# Side-chain swaps in a minibinder against an alpha/beta fold hydrolase

The target is an alpha/beta fold hydrolase from Burkholderiaceae, and the sequence shown may be one domain of the protein.

Target sequence: MTHSSCPTGSATQENAAPTPLVLLGGTLCDHALWAPMLDADPGLRPVALPTPYADHKSAADATRALLHQLPARFAVLGFSLGGFVALELAAQAPERIAGLALVASNARADTPDNAPVRRAAFGAAREAGLARFVETTLWPQYVASHRRDDAALAATIGGMAVRVGLEAFADQVDIALTRVDSRPRLPAIRVPALIVSGDEDVLNPEDRQHELADGLPDAHWHVCARTGHFVPLEAPAQLGRVVREWLARIEGKRSA

The binder is a 64-residue minibinder that faces the target with two helices and nearby loops.

Starting sequence: SREKRVRKLFKEVVEHARKMKAKGRPEEEIREMALQLFLSMMDTYGISKKEAEELADKVIEEIK

Structure prediction before any mutation:
């Protein structure tokens, strides 16, 4: 009995606790992904920061496991790969989702032609080590052009990858490869939605964000200027502000 | 446009390749990096496997 709920004494107490917030990290990310945003805004208090989805080889499997650990109803934000898991949560348990946020993500399935490419990239990471693989292969795609010489940012991203490790990375490759096309699912996700993207994101460019914005009935889309793929690290204060606005929309719908 | 987006990506990969060369990395390692980047971007940028290989070779030519 490590977590006990305090009883609430009246109907007026139903607004005493804000909607729980869950932050789903991306490929090769851990809790350090969220630290700058949370440090900049102490009022943001997530109840869970799931990554790296270890021991699950699909978004659907990761989702089933998470549902056993998460509150009865929650707002979920997914960064990149975490967006694939967030979309599965919304499909498997729509009644549990109070709001959906997708940051630097997309609703597409992977293509069959990507399987050998992703397997070869994993092999390269295994051979070179994760720190070197991130530095040489992934870094050019990750951040805005003006951040390419930012050694502290590179150290944060590389450090997360090393801590996550190769076994979890293999599972994340499988999650990416096996994800379904969620575009047909978007019209049914009627909760308040947030889309956040960097205008320099080469991994999830603008056309991917248009698909989300066009498909989600109640979405607001925010573009972070001079920002690459790693929005939580490149624009933490800006992300925190739009997350608060999204949470306020969720609370407004809850009261109505 | 697709062509404009691919040209921008190519420029960024060349910049990274130059940094690897300045650090003394072998040419074969730099080409493999460039190839892996373009292959990982085939669907997103609408480039074929053949185009990815050609772009990797062009990166190597650009940094010579």
């Amino acid at each position: 009995m490590t977590h006990s709920s305090c009883p609430t004494g009246s109907a007026t107490q139903e607004n005493a606790a804000p909607t729980p917030l869950v932050l789903l990290g991306g490929t090769l990310c851990d809790h350090a992904l969220w630290a700058p945003m949370l440090d900049a805004d102490p009022g943001l208090r997530p109840v869970a920061l799931p990554t790296p989805y270890a021991d699950h080889k699909s978004a659907a499997d990761a989702t089933r496991a998470l549902l056993h650990q998460l509150p009865a109803r929650f707002a979920v934000l997914g960064f990149s790969l975490g967006g694939f898991v967030a979309l599965e949560l919304a499909a498997q348990a729509p009644e549990r989702i109070a709001g959906l946020a997708l940051v630097a993500s997309n609703a597409r399935a992977d293509t069959p032609d990507n399987a050998p490419v992703r397997r070869a990239a994993f092999g390269a990471a295994r051979e070179a080590g994760l720190a070197r693989f991130v530095e040489t292969t992934l870094w050019p795609q990750y951040v805005a052009s003006h951040r390419r010489d930012d050694a502290a940012l590179a150290a944060t991203i590389g450090g997360m990858a090393v801590r996550v490790g190769l076994e979890a990375f293999a599972d994340q490759v499988d999650i990416a490869l096996t994800r379904v096309d969620s575009r047909p699912r978007l019209p049914a996700i009627r909760v308040p939605a947030l889309i956040v993207s960097g205008d320099e994101d080469v991994l999830n460019p603008e056309d991917r964000q248009h698909e989300l914005a066009d498909g989600l009935p109640d979405a607001h889309w925010h573009v972070c200027a001079r920002t690459g793929h790693f929005v939580p690290l490149e624009a933490p204060a800006q992300l925190g502000r739009v997350v608060r606005e999204w949470l306020a929309r969720i609370e407004g719908k809850r009261s109505a | 446009s697709r062509e404009k987006r691919v040209r921008k990506l190519f420029k960024e990969v060349v910049e990274h390749a130059r940094k690897m060369k300045a650090k003394g990395r072998p040419e074969e390692e730099i080409r493999e990096m460039a190839l892996q980047l373009f292959l990982s971007m085939m669907d997103t940028y609408g480039i074929s496997k053949k185009e990815a290989e050609e772009l990797a070779d062009k990166v190597i030519e650009e940094i010579k």

The target's site is mostly helical. It includes a stretch from Asp113 to Ala124 and another from Arg132 to Gln141, along with Arg148, Asp149 and a loop carrying Val202, Leu203 and Pro205.

All structures and outcomes here are computed, so the verdicts reflect predicted scores and not measured affinities. Each round makes one or more swaps in the incumbent, the best design so far.

## 1. Position 39

Swapping leucine 39 to lysine, in the binder's second helix, gives a design that is inferior by the score. Leu39 rests against the target's Val117, a pairing of two hydrophobic side chains. With lysine, the complex cannot be modelled reliably, so there are no new contacts to read. A plausible cause is the cost of setting a charge against a nonpolar surface.

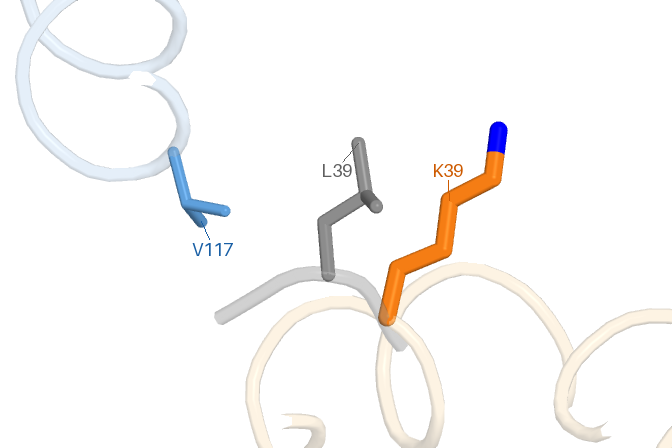
Leucine 39 to lysine beside the target's Val117, with the old side chain in gray, the new one in orange and target residues in blue. In every panel, a dashed line is a polar contact in that particular model; some don't hold up in repeat predictions, and the text doesn't count them.

## 2. Position 25

With arginine 25 changed to tyrosine, in the loop between the helices, the binder is predicted to bind far better. Arg25 holds a positive charge close to the target's Arg132, which is also positive. Tyr25 instead lies against the target's Arg132 and Thr136, and the binder's Gln36 gains contacts with the target's Ala121 and Thr137. The swap probably both removes a repulsion and supplies a broad ring for packing. This design becomes the incumbent.

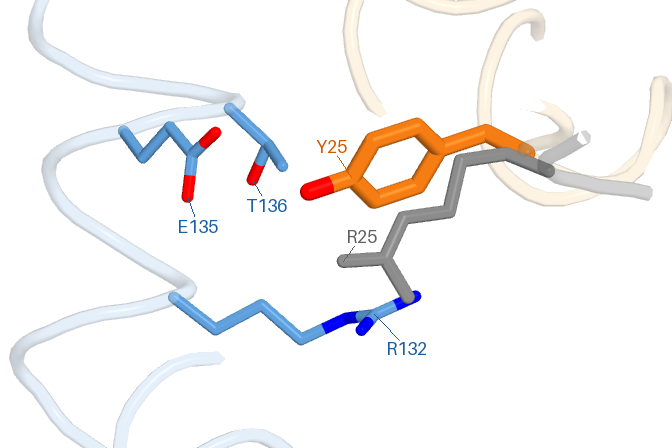
Arginine 25 to tyrosine, with the target's Arg132, Glu135 and Thr136.

## 3. Positions 25 and 43

This round pairs tyrosine 25 to leucine with aspartate 43 to methionine, and the result is far inferior by the score. In the incumbent, Asp43 on the second helix forms salt bridges with the target's Arg108 and Arg208 and touches Thr111. Methionine cannot form those bridges, and leucine lacks the ring of Tyr25. No dependable arrangement of the complex emerges, and this round alone cannot divide the blame.

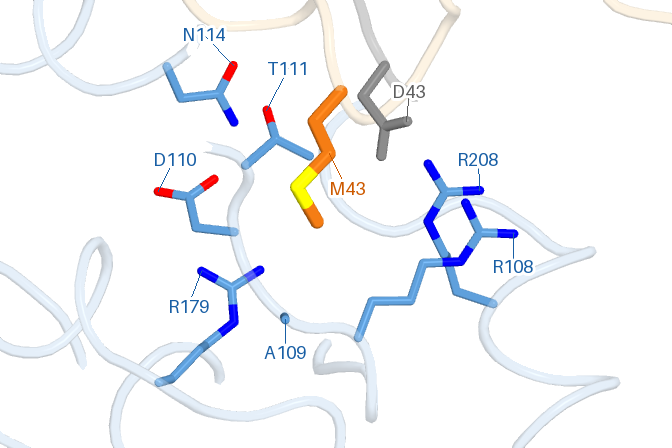
Aspartate 43 to methionine, among target residues including Arg108, Thr111 and Arg208.

## 4. Position 33

Changing methionine 33 to arginine, in the second helix, worsens predicted binding. Met33 only grazes the target's Thr136 and Thr137. Arg33 makes fuller contact with Thr136, but the binder's His16 loses its packing there, and its Gln36 loses the target's Ala121 and Thr137. The long, charged side chain seems to gain one contact at its neighbors' expense.

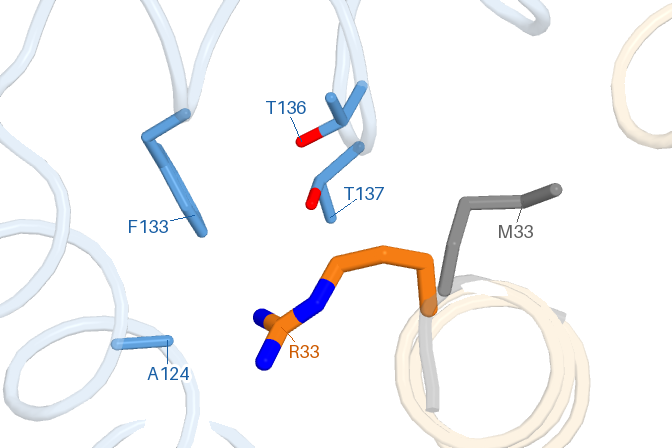
Methionine 33 to arginine, with the target's Ala124, Phe133, Thr136 and Thr137.

## 5. Position 29

Shortening glutamate 29 to aspartate, also in the second helix, leaves the design inferior by the score. Both acids form a salt bridge with the target's Arg132, while the binder's Gln36 loses contact with the target's Ala121. Aspartate has one less methylene group, so keeping the bridge may require a small shift that is felt farther along the helix.

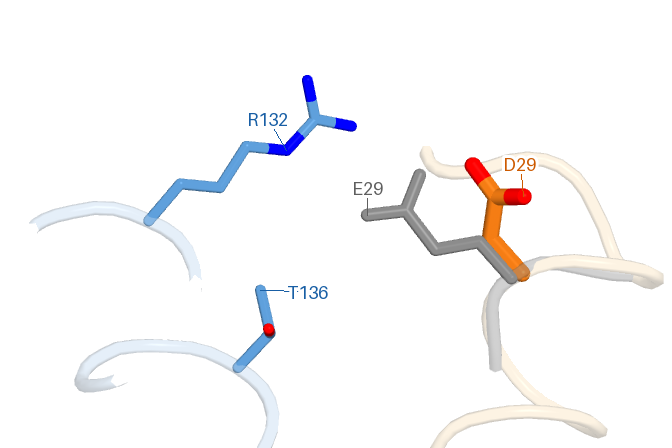
Glutamate 29 to aspartate, with the target's Arg132 and Thr136.

## 6. Position 5

The swap of arginine 5 to asparagine, in the first helix, yields a design predicted to bind worse. Arg5 lies against the target's Pro205 and forms a salt bridge with Asp207. Asn5 keeps no stable contact with the target, presumably because it has neither the reach nor the charge of arginine.

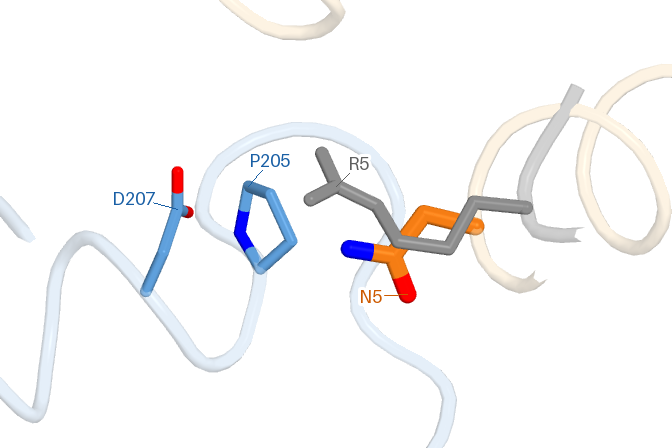
Arginine 5 to asparagine, with the target's Pro205 and Asp207.

## 7. Positions 25 and 40

Tyrosine 25 to arginine, together with serine 40 to asparagine in the second helix, proves inferior by the score. Arg25 finds a salt bridge with the target's Glu135 but again sits against the like-charged Arg132. Asn40 forms a hydrogen bond to the target's Gln141, which serine hardly reaches. Meanwhile the binder's His16, Gln36 and Tyr45 each lose a packing contact. Round 2 makes Arg25 the likely culprit, although the effect of Asn40 is not isolated.

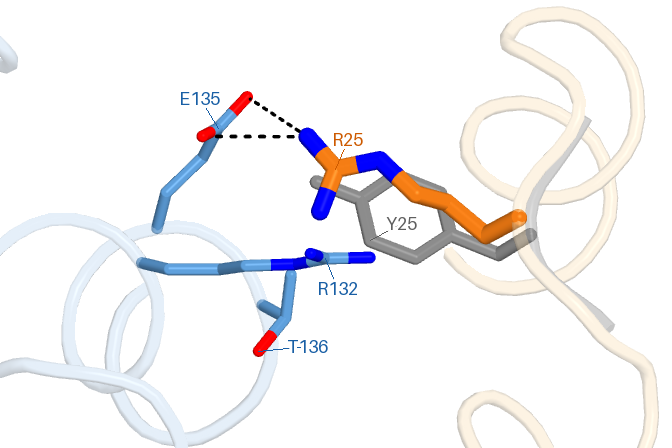
Tyrosine 25 to arginine, with the target's Arg132, Glu135 and Thr136.

## 8. Position 40

Predicted binding is worse after serine 40 is swapped to alanine. Either residue only brushes the target's Val117 and Gln141. Elsewhere, the binder's Tyr25 gains a hydrogen bond to the target's Glu135, while the binder's Leu9, Met41 and Asp43 lose packing against the target's Val202, Leu203 and Thr111, respectively. The contacts at position 40 itself do not explain the result.

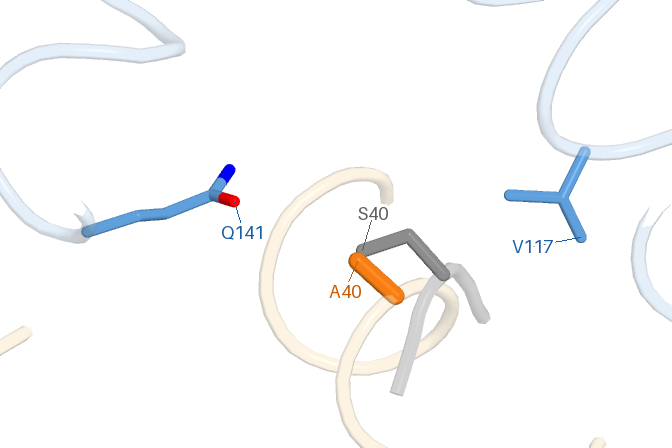
Serine 40 to alanine, with the target's Val117 and Gln141.

## 9. Positions 9 and 45

Two swaps, leucine 9 to isoleucine in the first helix and tyrosine 45 to isoleucine in a loop, leave the score about level. Ile9 preserves the contact with the target's Val202. Ile45 gives up both the tyrosine's packing against Val202 and its hydrogen bond to that residue's backbone. The binder's Ser40 gains a hydrogen bond to the target's Gln141, and its Met41 loses the target's Leu203. Gains and losses may cancel, and the incumbent stays.

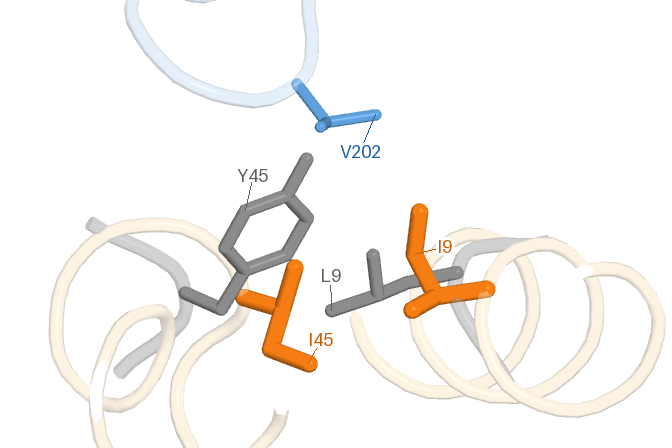
Leucine 9 to isoleucine and tyrosine 45 to isoleucine, with the target's Val202.

## 10. Position 25

Tyrosine 25 to leucine, now made alone, is far inferior by the score. Where tyrosine covers the target's Arg132 and Thr136, leucine scarcely meets Arg132. The binder's Met20 and Leu37 also lose their contacts with the target's Thr136 and Pro140. Since leucine is uncharged too, the advantage of tyrosine appears to go beyond relief of repulsion and to depend on the aromatic side chain itself.

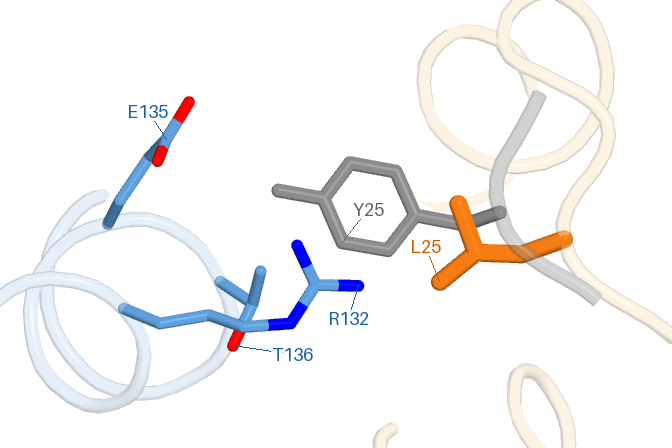
Tyrosine 25 to leucine, with the target's Arg132, Glu135 and Thr136.

## 11. Position 40

With serine 40 changed to glycine, the design is predicted to bind about as well as the incumbent, which is kept. Gly40 has only a glancing contact with the target's Val117, and the binder's His16 and Gln36 each lose a packing contact. The serine side chain therefore seems dispensable, though the contacts do not show why glycine is tolerated when alanine is not.

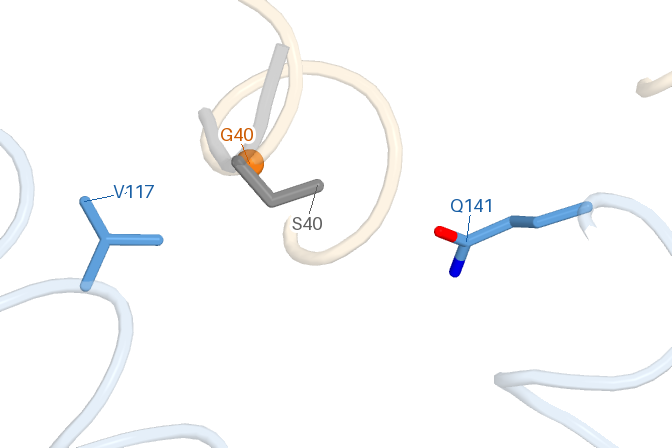
Serine 40 to glycine, with the target's Val117 and Gln141.

## 12. Position 37

Swapping leucine 37 to phenylalanine, in the second helix, makes the design far superior by the score. Both residues sit against the target's Pro140 and Gln141. Aromatic rings often stack well on proline, so phenylalanine may fit the same surface more closely.

The neighbors adjust as well. The binder's His16 moves its packing from the target's Thr136 to Trp139, its Tyr25 gains a hydrogen bond to the target's Glu135, and its Met41 loses the target's Gln141 and Leu203. The new incumbent carries Tyr25 and Phe37.

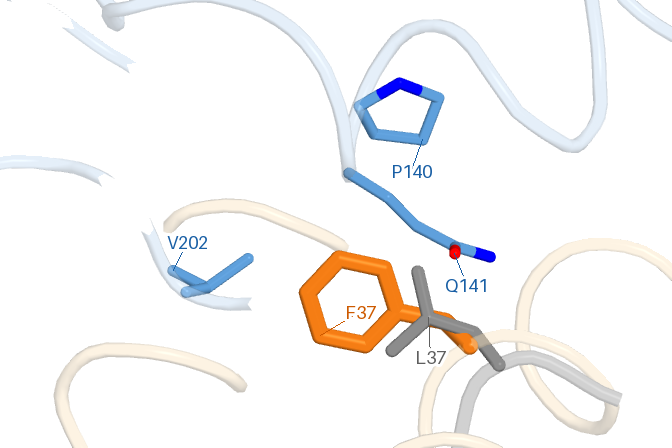
Leucine 37 to phenylalanine, with the target's Pro140, Gln141 and Val202.

## 13. Position 16

Histidine 16 to asparagine, in the first helix, gives worse predicted binding. His16 forms a hydrogen bond to the backbone of the target's Thr136 and rests against Trp139 and Pro140. Asn16 still touches Pro140 and bonds to its backbone and to Arg148, but it leaves Thr136 and Trp139. With other contacts shifting in both directions, the new hydrogen bonds apparently fail to replace what the ring provides.

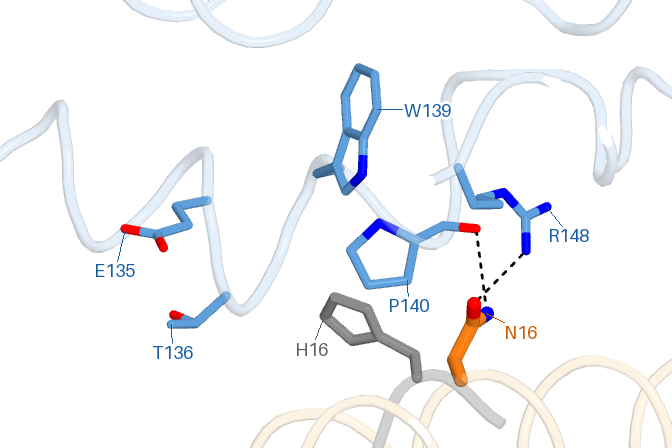
Histidine 16 to asparagine, among target residues including Thr136, Trp139, Pro140 and Arg148.

## 14. Position 33

Changing methionine 33 to asparagine produces a design far inferior by the score. In this incumbent, Met33 lies against the target's Thr137. Asn33 forms hydrogen bonds to Thr137 and the backbone of Thr136, while the binder's Gln36 loses its own contact with Thr137. A polar group must shed water to enter an interface, and these bonds may not repay that cost and the lost packing.

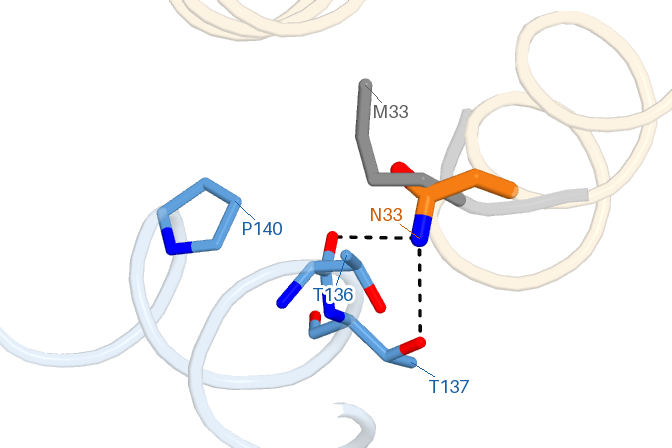
Methionine 33 to asparagine, with the target's Thr136, Thr137 and Pro140.

## 15. Position 33

When the swap is methionine 33 to phenylalanine, the design is predicted to bind far worse. The ring settles on the target's Pro140 instead of Thr137. The binder's Ser40 and Met41 gain contacts, but its His16 and Met20 lose their holds on the target's Thr136. Hydrophobicity alone seems insufficient here, perhaps because a rigid ring crowds a space that flexible methionine can fit.

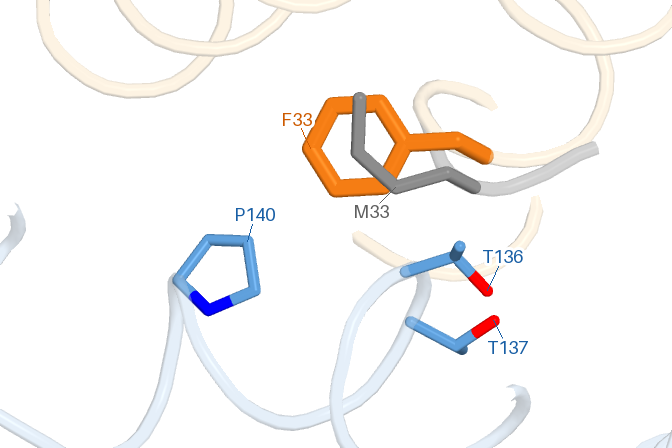
Methionine 33 to phenylalanine, with the target's Thr136, Thr137 and Pro140.

## 16. Position 20

Methionine 20 to arginine, in the first helix, is far inferior by the score. Packing against the target's Thr136 gives way to a hydrogen bond with its backbone. The binder's His16 loses its own bond to that backbone and shifts toward the target's Pro140 and Gln141, and the binder's Tyr25 comes off the target's Arg132. Arginine appears to compete with His16 for a partner and unsettle the surrounding cluster.

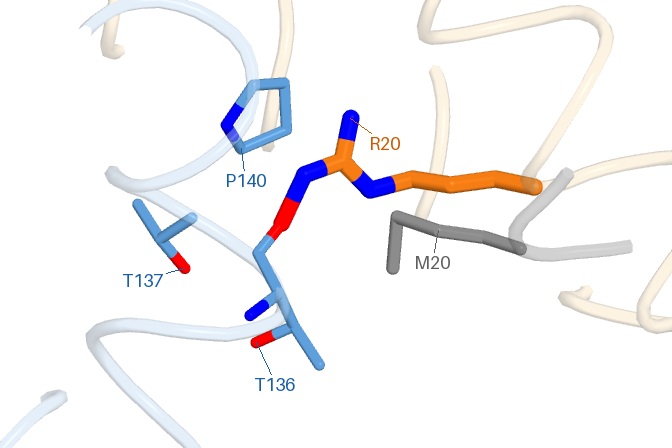
Methionine 20 to arginine, with the target's Thr136, Thr137 and Pro140.

## 17. Position 33

Methionine 33 to arginine returns, now alongside Phe37, and the design is again predicted to bind worse. Arg33 both touches and forms hydrogen bonds with the target's Thr136 and Thr137. As in round 4, however, the binder's Gln36 loses the target's Ala121 and Thr137. The same loss in two backgrounds supports the inference that arginine disturbs this neighbor.

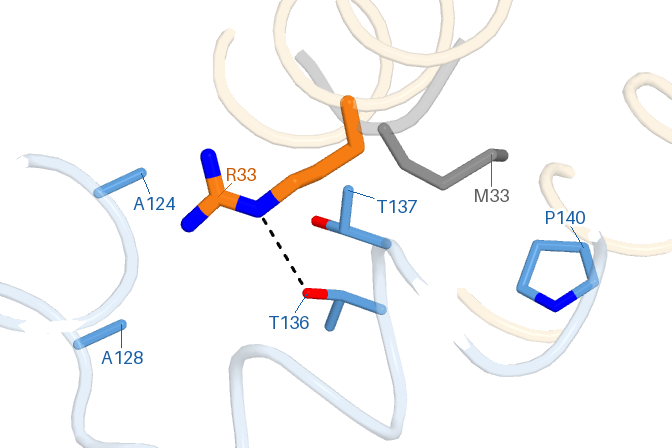
Methionine 33 to arginine, among target residues including Thr136, Thr137 and Pro140.

## 18. Positions 12 and 36

Glutamate 12 to isoleucine in the first helix, combined with glutamine 36 to leucine in the second, is superior by the score. Ile12 trades a salt bridge with the target's Arg148 for packing against Arg148 and Pro140. Leu36 keeps the contacts with the target's Ala121 and Thr137 and adds Ala120, a methyl-rich surface that should suit leucine. The binder's Met41 regains the target's Gln141 and Leu203, while its His16 leaves the target's Trp139. Added nonpolar contact may explain the gain, but neither swap can be credited alone. Both are kept.

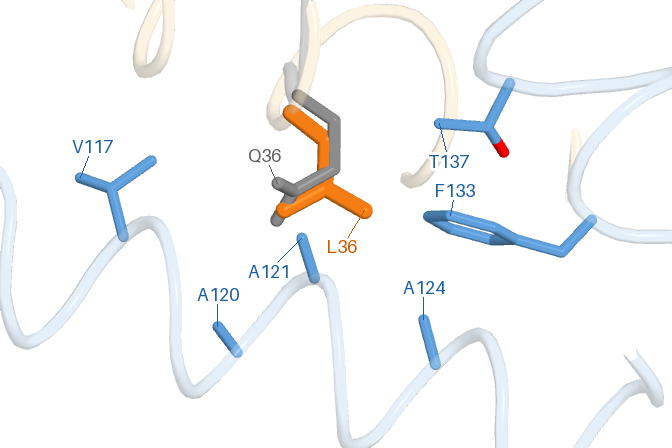
Glutamine 36 to leucine, among target residues including Ala120, Ala121 and Thr137.

## What the target wants from a binder

The best design is the incumbent after round 18, carrying Ile12, Tyr25, Leu36 and Phe37. It is predicted to bind far better than the start, and its interface is modelled with confidence.

Final sequence: SREKRVRKLFKIVVEHARKMKAKGYPEEEIREMALLFFLSMMDTYGISKKEAEELADKVIEEIK

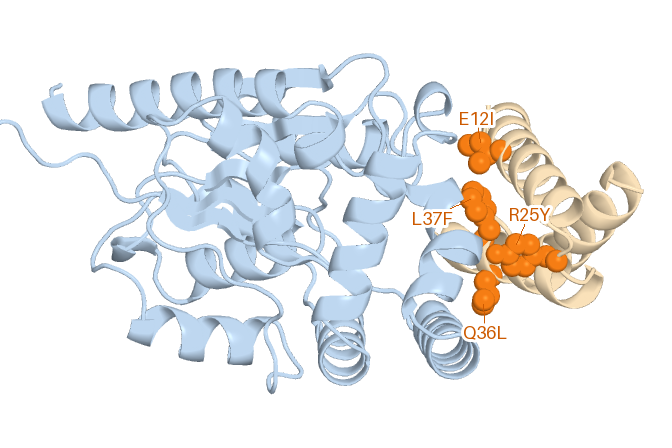
The whole final complex, with the target in pale blue, the binder in pale orange and the side chains that differ from the start as orange spheres.

The predictions most strongly favor two aromatic residues on the binder: tyrosine at 25, against the target's Arg132 and Thr136, and phenylalanine at 37, against Pro140 and Gln141. Around the target's Thr136 and Thr137, they favor flexible methionines at binder positions 20 and 33 and histidine at 16. Isoleucine at 12 and leucine at 36 are favored as a pair, and leucine at 39 suits the target's Val117.

Charged residues fare well where they reach an opposite charge, as the binder's Arg5 does with the target's Asp207 and its Glu29 with the target's Arg132. The binder's Lys19, Lys23 and Asp43 also form modelled salt bridges, although none is tested alone.

The predictions argue against arginine or leucine at 25, positive charge at 20, 33 or 39, asparagine or phenylalanine at 33, alanine at 40, and the shorter side chains tried at 5, 16 and 29. Near the target's Thr136 in particular, they favor preserving the packing of neighboring side chains over adding hydrogen bonds.